Substitutions in a minibinder against a Pedobacter response regulator receiver domain

A leucine on one helix of the target offers a greasy foothold among polar neighbours, and the starting binder leans on it with both its first and third helices. The target is a response regulator receiver domain-containing protein from Pedobacter, possibly just one domain of it, and the binder has 66 residues.

Target sequence: MSTRIAIFDDNKNIRNSIILLLRTDPAFEVVGSYGSAQNCVEKVLLSKPDVILMDIEMPGINEIDTVRQLKKEVPHIKVLIQTVFEDEERILELIRAGAAGYILKSGLNQSLRNTILGLNATGHP

Starting binder: MKSNKERLLELLRENPVSYEMLMAFAEKYPPEGDDDDDNELDPDDEDFYRKHLDFSERYLEEKRRQ

Computed backbone of the complex, before any changes:
């Protein structure tokens, strides 16, 4: 029984690196890899992930609206935000909009694998 | 006779891999083209594997010296 992951990041090398990393662990299955959030609900409905990894620095993204749309249209899917900034107010807005958590791209020693596993184990209050 | 892909997968499995490490790799080797092939889940790119393996070995070695 594996966790299905879809990746939204405009950097192809990041997406491919995450795919390789996740494939080292049979607890994960990568089911989508996308370069933009355009048509994100349609992409999610086709790939049917449990968790999406969403880069909020993608060009043209409205991150708040995107998270709201995903929560409205596909409420069972957990959205994990990826950001370079530690803007607490903006992160809180994303959580309020429905994001399940976040990863700092500049975070030292933060294990990506463990962060995703943590969402599955403790994703509910 | 392990391929670079197999060696990279083994390296990634055996070490703590952070988002910082992945970002550093991507910064060193920015995408060269504008070919955005959505939903390509098996990127069989030998040059990508070789670069990533070389970078990852150096990155992890430097971190261990600290």
């Amino acid at each position: 029984m594996s966790t299905r992951i879809a990746i939204f990041d405009d950097n192809k090398n990041i997406r491919n690196s995450i795919i390789l990393l996740l494939r080292t662990d049979p607890a994960f299955e990568v089911v989508g890899s996308y370069g933009s959030a355009q048509n994100c609900v349609e992409k999610v409905l086709l790939s049917k992930p449990d968790v999406i990894l969403m880069d909020i620095e993608m060009p043209g993204i409205n991150e708040i609206d995107t998270v709201r749309q995903l929560k409205k249209e596909v409420p069972h899917i957990k959205v994990l935000i990826q950001t370079v900034f530690e803007d607490e107010e903006r992160i809180l807005e994303l959580i309020r909009a429905g994001a399940a958590g976040y990863i700092l791209k500049s975070g030292l020693n933060q294990s990506l694998r463990n962060t995703i596993l943590g969402l599955n184990a403790t994703g509910h209050p | 006779m392990k391929s670079n892909k197999e060696r990279l997968l083994e390296l990634l499995r055996e070490n703590p891999v952070s988002y910082e490490m992945l970002m550093a790799f991507a910064e060193k080797y920015p995408p060269e083209g504008d070919d955005d092939d959505d939903n390509e889940l098996d990127p069989d790119d030998e040059d990508f594997y070789r670069k990533h393996l070389d970078f990852s070995e150096r990155y992890l070695e430097e971190k261990r010296r600290q």

All structures and binding outcomes here are computed predictions, and none comes from an assay. Substitutions are always in the binder, and target residues are marked as such. Each mutant is compared with the parent sequence, meaning the best design up to that point, which stays in place unless a mutant improves on it.

Problem. Would changing methionine 23 to isoleucine hurt how the binder sticks to the target?

Solution. No, the prediction shows no real effect. Met23, in the second helix, reaches target Ile14 and Lys105, while the shorter isoleucine keeps only Lys105. The contact with target Ile14 seems dispensable here.

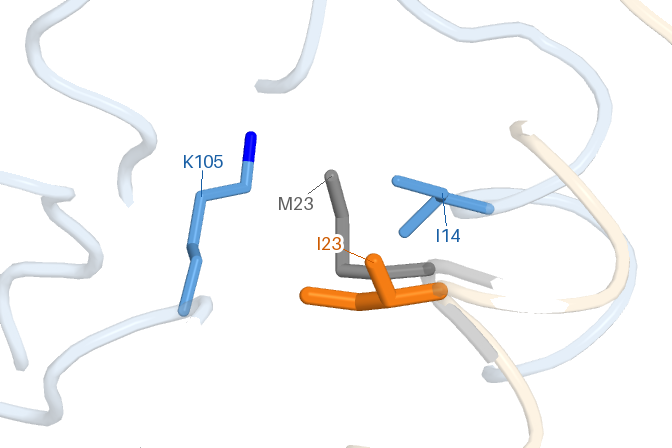
Methionine 23 to isoleucine near target Ile14 and Lys105, with the old side chain gray, the new one orange and target residues blue. In every panel, a dashed line is a polar contact in that particular model; the text goes by what most predictions agree on, which may be fewer bonds.

Problem. Does phenylalanine 48 to leucine make the binder bind better?

Solution. No, it is predicted to bind worse. From the third helix, the Phe48 ring covers target Asn13, Asn16 and Leu20. Leucine only grazes target Asn13, so it is probably too small to span this patch, despite being hydrophobic.

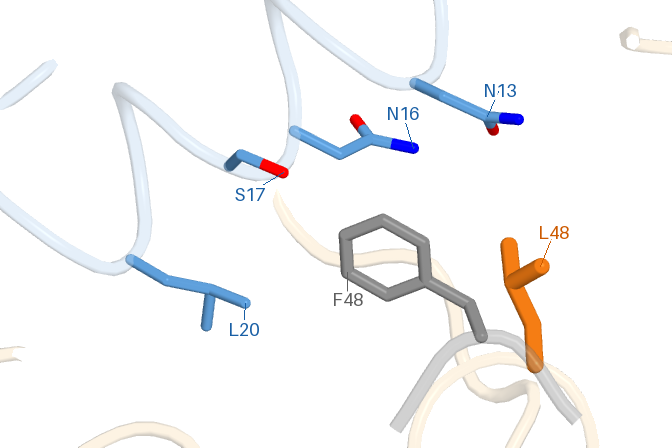
Phenylalanine 48 to leucine beside target Asn13, Asn16 and Leu20.

Problem. Is complex formation favoured or disfavoured by leucine 22 to phenylalanine?

Solution. Favoured, in the prediction, and this mutant becomes the parent sequence. Leu22, in the second helix, rests on target Ser17. Phenylalanine keeps that contact and extends to target Ile18, Leu21 and Leu112, apparently filling a hydrophobic hollow that leucine leaves open. The binder's long loop also trades some contacts, with Asn39 leaving target Ser33 and Tyr34.

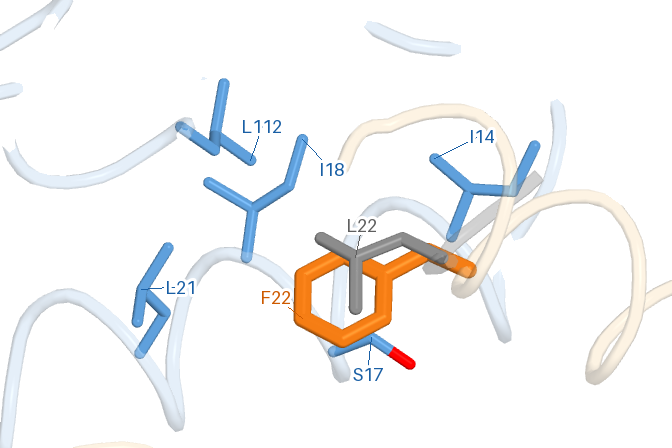
Leucine 22 to phenylalanine among target Ser17, Ile18, Leu21 and Leu112.

Problem. Would aspartate 37 to glycine, with aspartate 38 to asparagine, weaken binding?

Solution. Yes, the pair is predicted to hurt. In the long loop, position 37 loses a backbone hydrogen bond to target Arg15, and position 38 loses a salt bridge to target Lys43, though binder Asp36 takes that over. Phe22 also slips off target Leu112. Added flexibility and lost charge are both plausible causes.

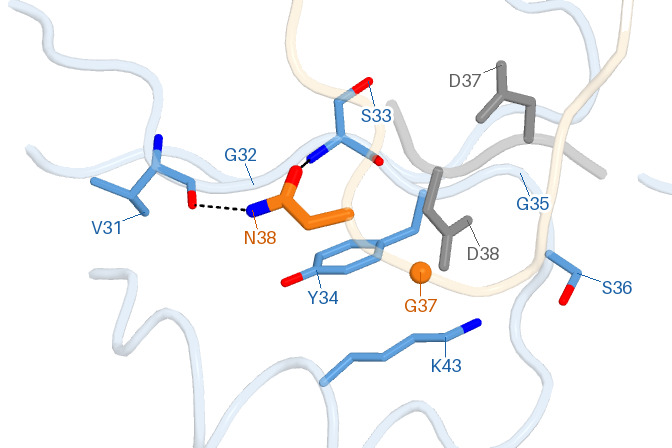
Aspartate 37 to glycine and aspartate 38 to asparagine near target Ser33, Tyr34, Gly35 and Lys43.

Problem. Do arginine 13 to phenylalanine and alanine 26 to histidine improve binding?

Solution. No, predicted binding is far worse, and the binder cannot be placed reliably. In the parent sequence, Arg13 of the first helix lies against target Thr24, and Ala26 of the second against target Ile14. Histidine may crowd a space suited to a methyl group, but either substitution could be responsible.

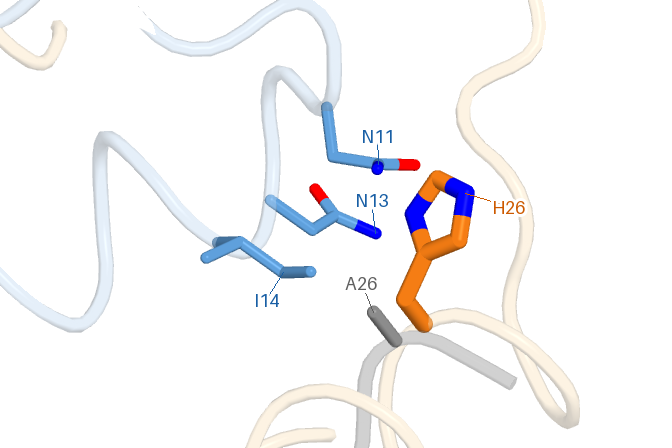
Alanine 26 to histidine near target Asn11, Asn13 and Ile14.

Problem. Is the complex favoured or disfavoured by proline 16 to serine with phenylalanine 22 to tyrosine?

Solution. Strongly disfavoured, with no trustworthy arrangement predicted. Tyrosine would bring a hydroxyl into the hollow lined by target Ile18, Leu21 and Leu112, where it may lack a partner. Pro16 has no lasting target contact, but it may stiffen the loop leading to the second helix.

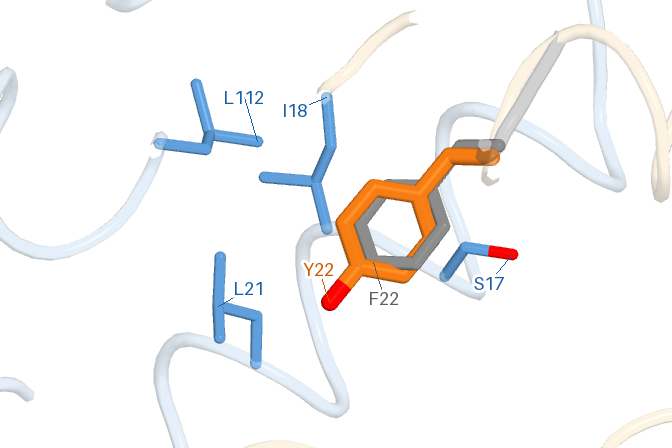
Phenylalanine 22 to tyrosine, laid onto the parent sequence's pose, among target Ser17, Ile18, Leu21 and Leu112.

Problem. Would leucine 8 to tyrosine, with proline 16 to serine, hurt binding?

Solution. Yes, it is predicted to hurt badly, and the binder's position is again uncertain. Leu8, in the first helix, touches target Leu20, where tyrosine may be too bulky. Because this mutant and the previous one share Ser16, losing the proline could account for both results without either tyrosine being at fault.

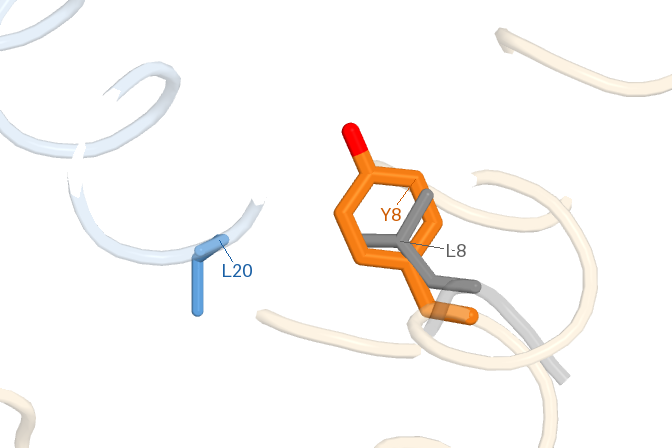
Leucine 8 to tyrosine beside target Leu20.

Problem. Does the binder bind better with glutamate 14 to aspartate and phenylalanine 25 to tyrosine?

Solution. No, predicted binding drops. Position 14, in the first helix, makes no lasting target contact with either side chain. Phe25, in the second, rests on target Asn13, which tyrosine only brushes. Binder Tyr19 also loses hydrogen bonds to target Asp9 and Gln82, suggesting that this helix sits less well.

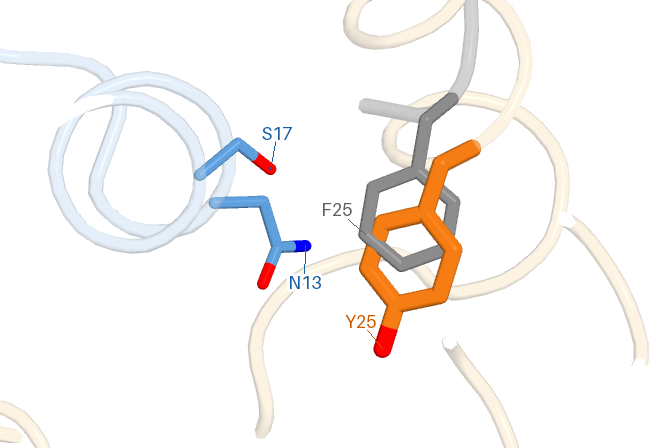
Phenylalanine 25 to tyrosine near target Asn13 and Ser17.

Problem. Do leucine 41 to isoleucine and proline 43 to isoleucine favour or disfavour the complex?

Solution. They are predicted to favour it, and both enter the parent sequence. In the long loop, Ile43 settles on target Asn16, Ile19 and Leu20, where proline made no lasting contact. Position 41 moves from target Asn16 and Leu20 to the stretch from target Val30 to Ser33, with a backbone hydrogen bond to target Arg23. Leucine did the same in the starting binder, so the likely advantage is having both patches covered at once.

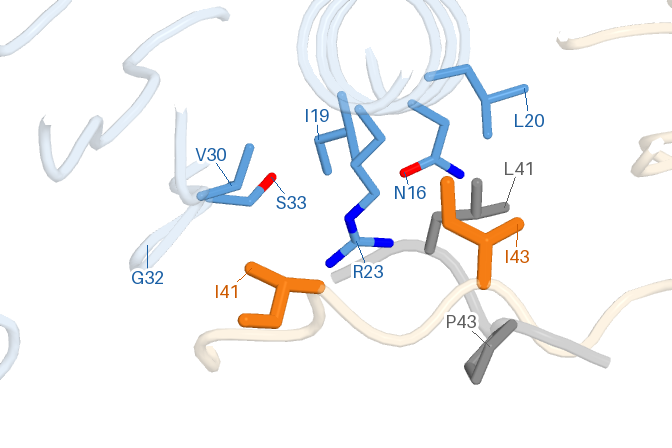
Leucine 41 to isoleucine and proline 43 to isoleucine, with the old binder laid onto the new pose, near target Asn16, Ile19, Leu20, Arg23 and Val30.

Problem. Would serine 18 to glutamate, asparagine 39 to phenylalanine and isoleucine 43 to lysine hurt binding?

Solution. Yes, severely in the prediction, which yields no dependable complex. Ser18, just before the second helix, is only in glancing contact with the target. Asn39 hydrogen-bonds to the backbone of target Val31 and Ser33, which a phenylalanine side chain cannot do, and Lys43 would bring charge to target Ile19 and Leu20. The individual costs cannot be separated.

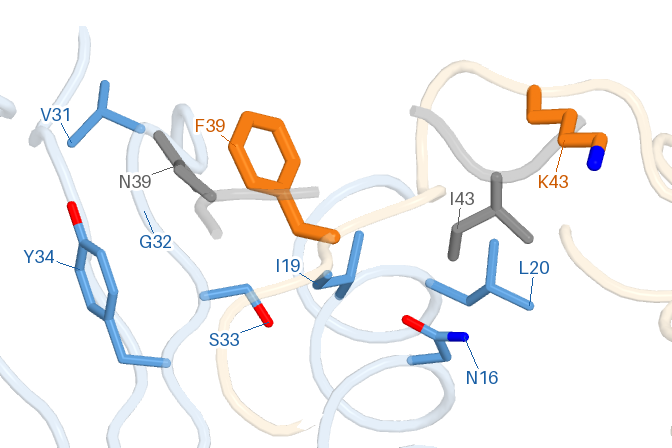
Asparagine 39 to phenylalanine and isoleucine 43 to lysine, laid onto the parent sequence's pose, near target Ile19, Leu20, Val31 and Ser33.

Problem. Do aspartate 36 to serine and phenylalanine 48 to asparagine strengthen binding?

Solution. No, the mutant is predicted to bind far worse. Ser36, in the long loop, gains a backbone hydrogen bond with target Gly35. However, Asn48 abandons target Asn16 and Leu20, and its neighbour Tyr49 also leaves that leucine. Together with the Leu48 result, this suggests that position 48 needs a large hydrophobic side chain.

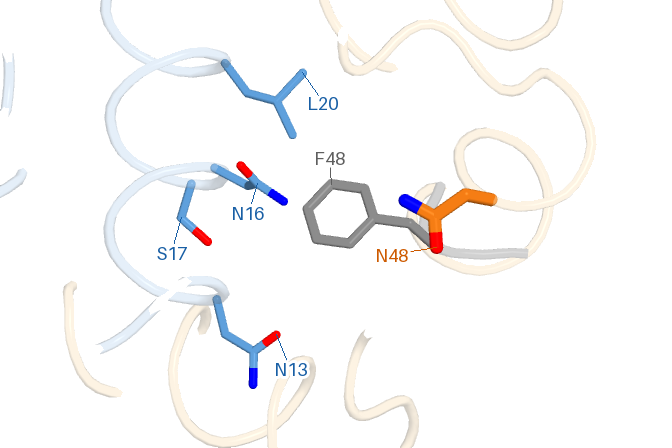
Phenylalanine 48 to asparagine near target Asn13, Asn16 and Leu20.

Problem. Is complex formation favoured or disfavoured by methionine 23 to lysine with aspartate 36 to proline?

Solution. Favoured, as modelled, and the parent sequence takes both. Lys23 lies against target Ile14, which methionine only skims by this stage. Whereas Asp36 just grazes target Arg15, Pro36 fits against target Gly35 and Ser36, with a backbone hydrogen bond to the glycine. Binder Asp34 gains a salt bridge to target Arg15. Proline may steady the loop, though neither substitution is tested alone.

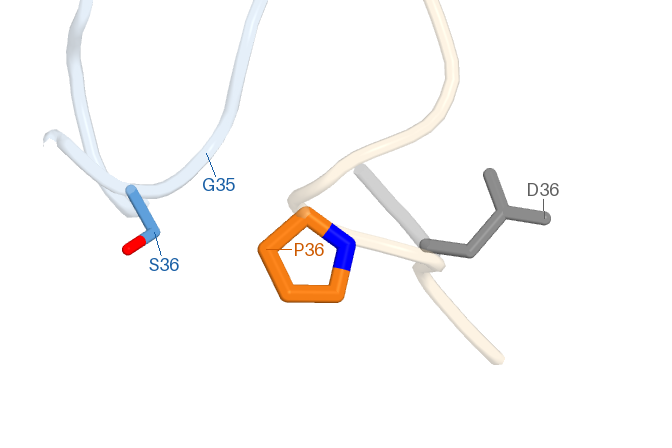
Aspartate 36 to proline beside target Gly35 and Ser36.

Problem. Would phenylalanine 25 to tyrosine, with asparagine 39 to tyrosine, weaken binding?

Solution. Yes, a large loss is predicted. Tyr25 still meets target Asn13. Tyr39 keeps the hydrogen bond to target Val31 but loses those to target Ser33 and Tyr34, and the salt bridge from binder Asp34 disappears. The ring may unsettle the loop, although Tyr25 also appears in an earlier weakened mutant and could contribute.

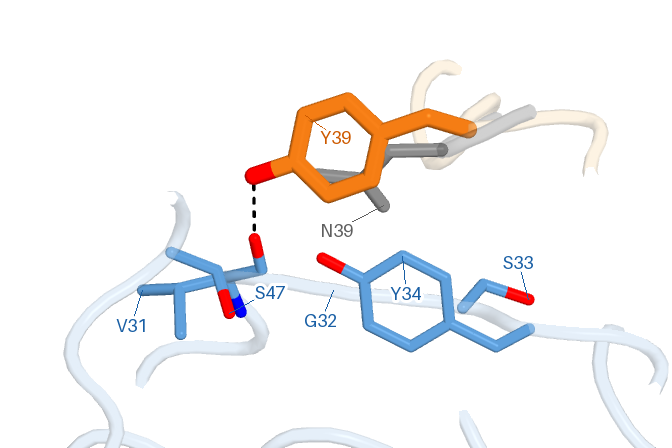
Asparagine 39 to tyrosine near target Val31, Gly32, Ser33 and Tyr34.

Problem. Does glutamate 61 to alanine make the binder bind better?

Solution. No, predicted binding stays about the same. This third-helix position stays clear of the target with either residue, so its charge probably matters little.

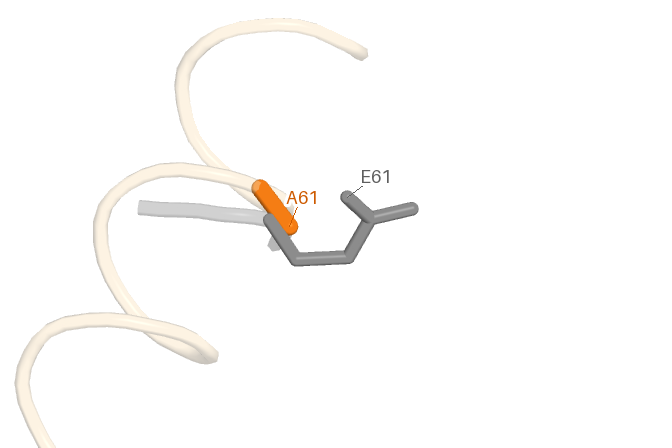
Glutamate 61 to alanine, with no target residue close enough to draw.

Problem. Is the complex favoured or disfavoured by glycine 33 to aspartate with glutamate 57 to arginine?

Solution. Neither, according to the prediction. Loop position 33 only skims target Lys12 before and after, and the new aspartate forms no salt bridge with it. Position 57, in the third helix, stays off the interface.

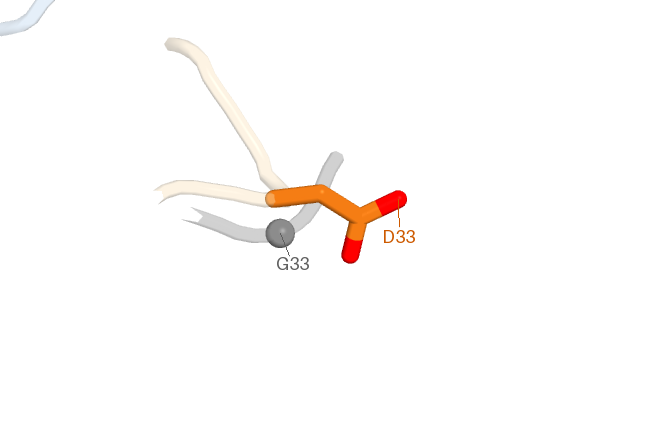
Glycine 33 to aspartate, with no target residue near enough to show.

Problem. Would tyrosine 29 to phenylalanine, with aspartate 37 to proline, hurt binding?

Solution. No, little effect is expected. Loop position 29 hydrogen-bonds to target Asn13 through its backbone, which needs no hydroxyl. Pro37 gives up the aspartate's salt bridge to target Lys43, so that bridge is either minor or offset by new backbone hydrogen bonds to target Lys105, Leu112 and Arg113.

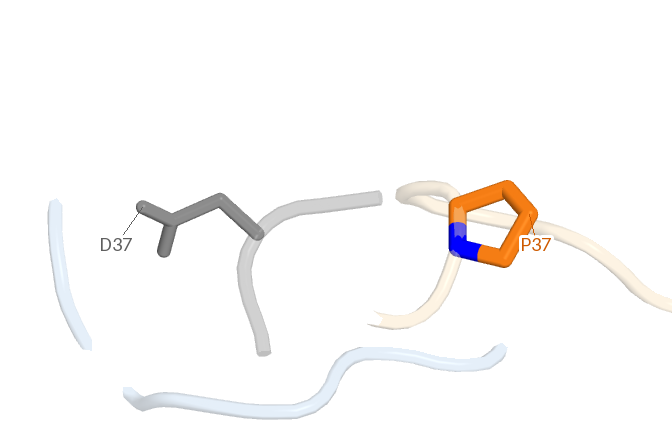
Aspartate 37 to proline, with the old binder laid onto the new pose and no target residue close enough to draw.

Problem. Do tyrosine 19 to tryptophan and aspartate 38 to isoleucine improve binding?

Solution. No, computed binding hardly changes. In the second helix, Trp19 keeps the tyrosine's contacts with target Ile14 and Lys105 but loses its hydrogen bonds, including the one to target Asp9. The ring may therefore matter more than the hydroxyl. Position 38 only brushes target Ser33 and Tyr34 either way.

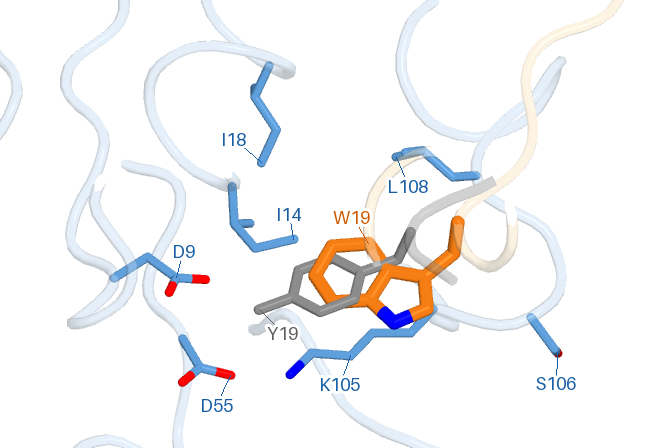
Tyrosine 19 to tryptophan near target Asp9, Ile14 and Lys105.

Problem. Do alanine 24 to glutamine, glutamate 32 to proline and histidine 52 to leucine favour or disfavour the complex?

Solution. They are predicted to favour it, and all three join the parent sequence. Position 24, in the second helix, remains off the interface. Pro32 adds a loop contact with target Lys12 that glutamate lacks. Leu52, in the third helix, still touches target Ser17 but drops the histidine's hydrogen bond. A stiffer loop or a snugger nonpolar fit could explain the gain, which belongs to the set as a whole.

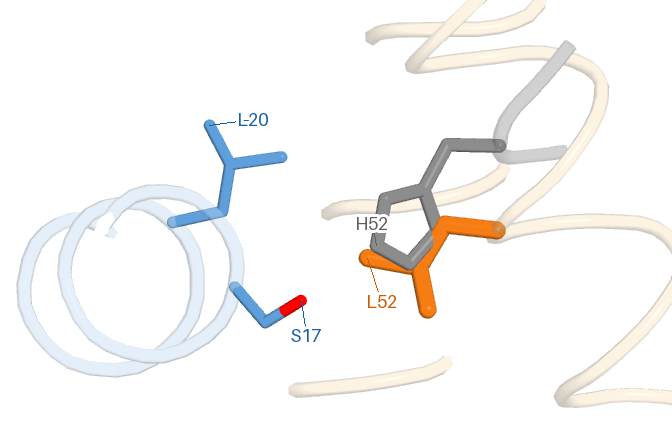
Histidine 52 to leucine near target Ser17 and Leu20.

Problem. Would phenylalanine 25 to methionine, with proline 36 to methionine, hurt binding?

Solution. Yes, it is predicted to hurt greatly, and the binder shifts on the target. Met25 leaves target Asn13, Met36 loses the proline's backbone hydrogen bonds with target Gly35 and Ser36, and binder Leu12 comes off target Leu20 and Leu21. Flexible chains replace two rings, and either loss could loosen the fit.

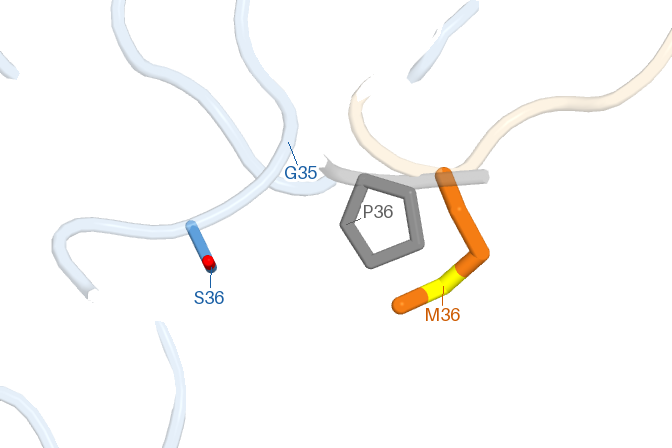
Proline 36 to methionine beside target Gly35 and Ser36.

The best design overall is the last parent sequence, carrying Phe22, Lys23, Gln24, Pro32, Pro36, Ile41, Ile43 and Leu52. Its interface is modelled with confidence, and its predicted binding is far better than the starting binder's.

Final binder: MKSNKERLLELLRENPVSYEMFKQFAEKYPPPGDDPDDNEIDIDDEDFYRKLLDFSERYLEEKRRQ

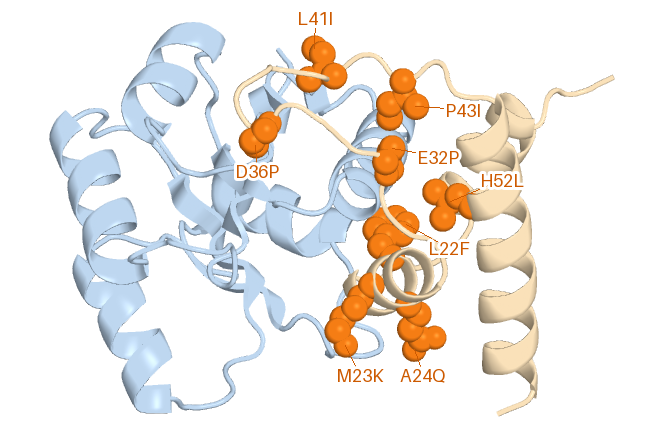
The final complex, with the target pale blue, the binder pale orange and side chains that differ from the start as orange spheres.

The predictions favour broad hydrophobic cover of target Leu20, supplied by binder Leu8, Leu9, Leu12, Ile43, Phe48 and Tyr49. The clearest preferences, each shown by a single substitution, are for phenylalanine over leucine at binder position 48 and at position 22, where the ring reaches target Ile18, Leu21 and Leu112. Binder position 19 accepts tyrosine or tryptophan against target Ile14 and Lys105, while positions 23, 57 and 61 appear tolerant.

Along target Val30 to Ser36, the predictions favour a loop with proline at binder position 36, a hydrogen-bonding asparagine at 39 and isoleucine at 41, with another proline at 32 beside target Lys12. These preferences rest on combined substitutions and are less certain. The same caution applies to most of what the predictions advise against: replacing binder Pro16 or Phe25, enlarging Ala26, putting an aromatic ring at 39, or placing charged or polar side chains at 43 and 48, where the target offers a largely hydrophobic surface.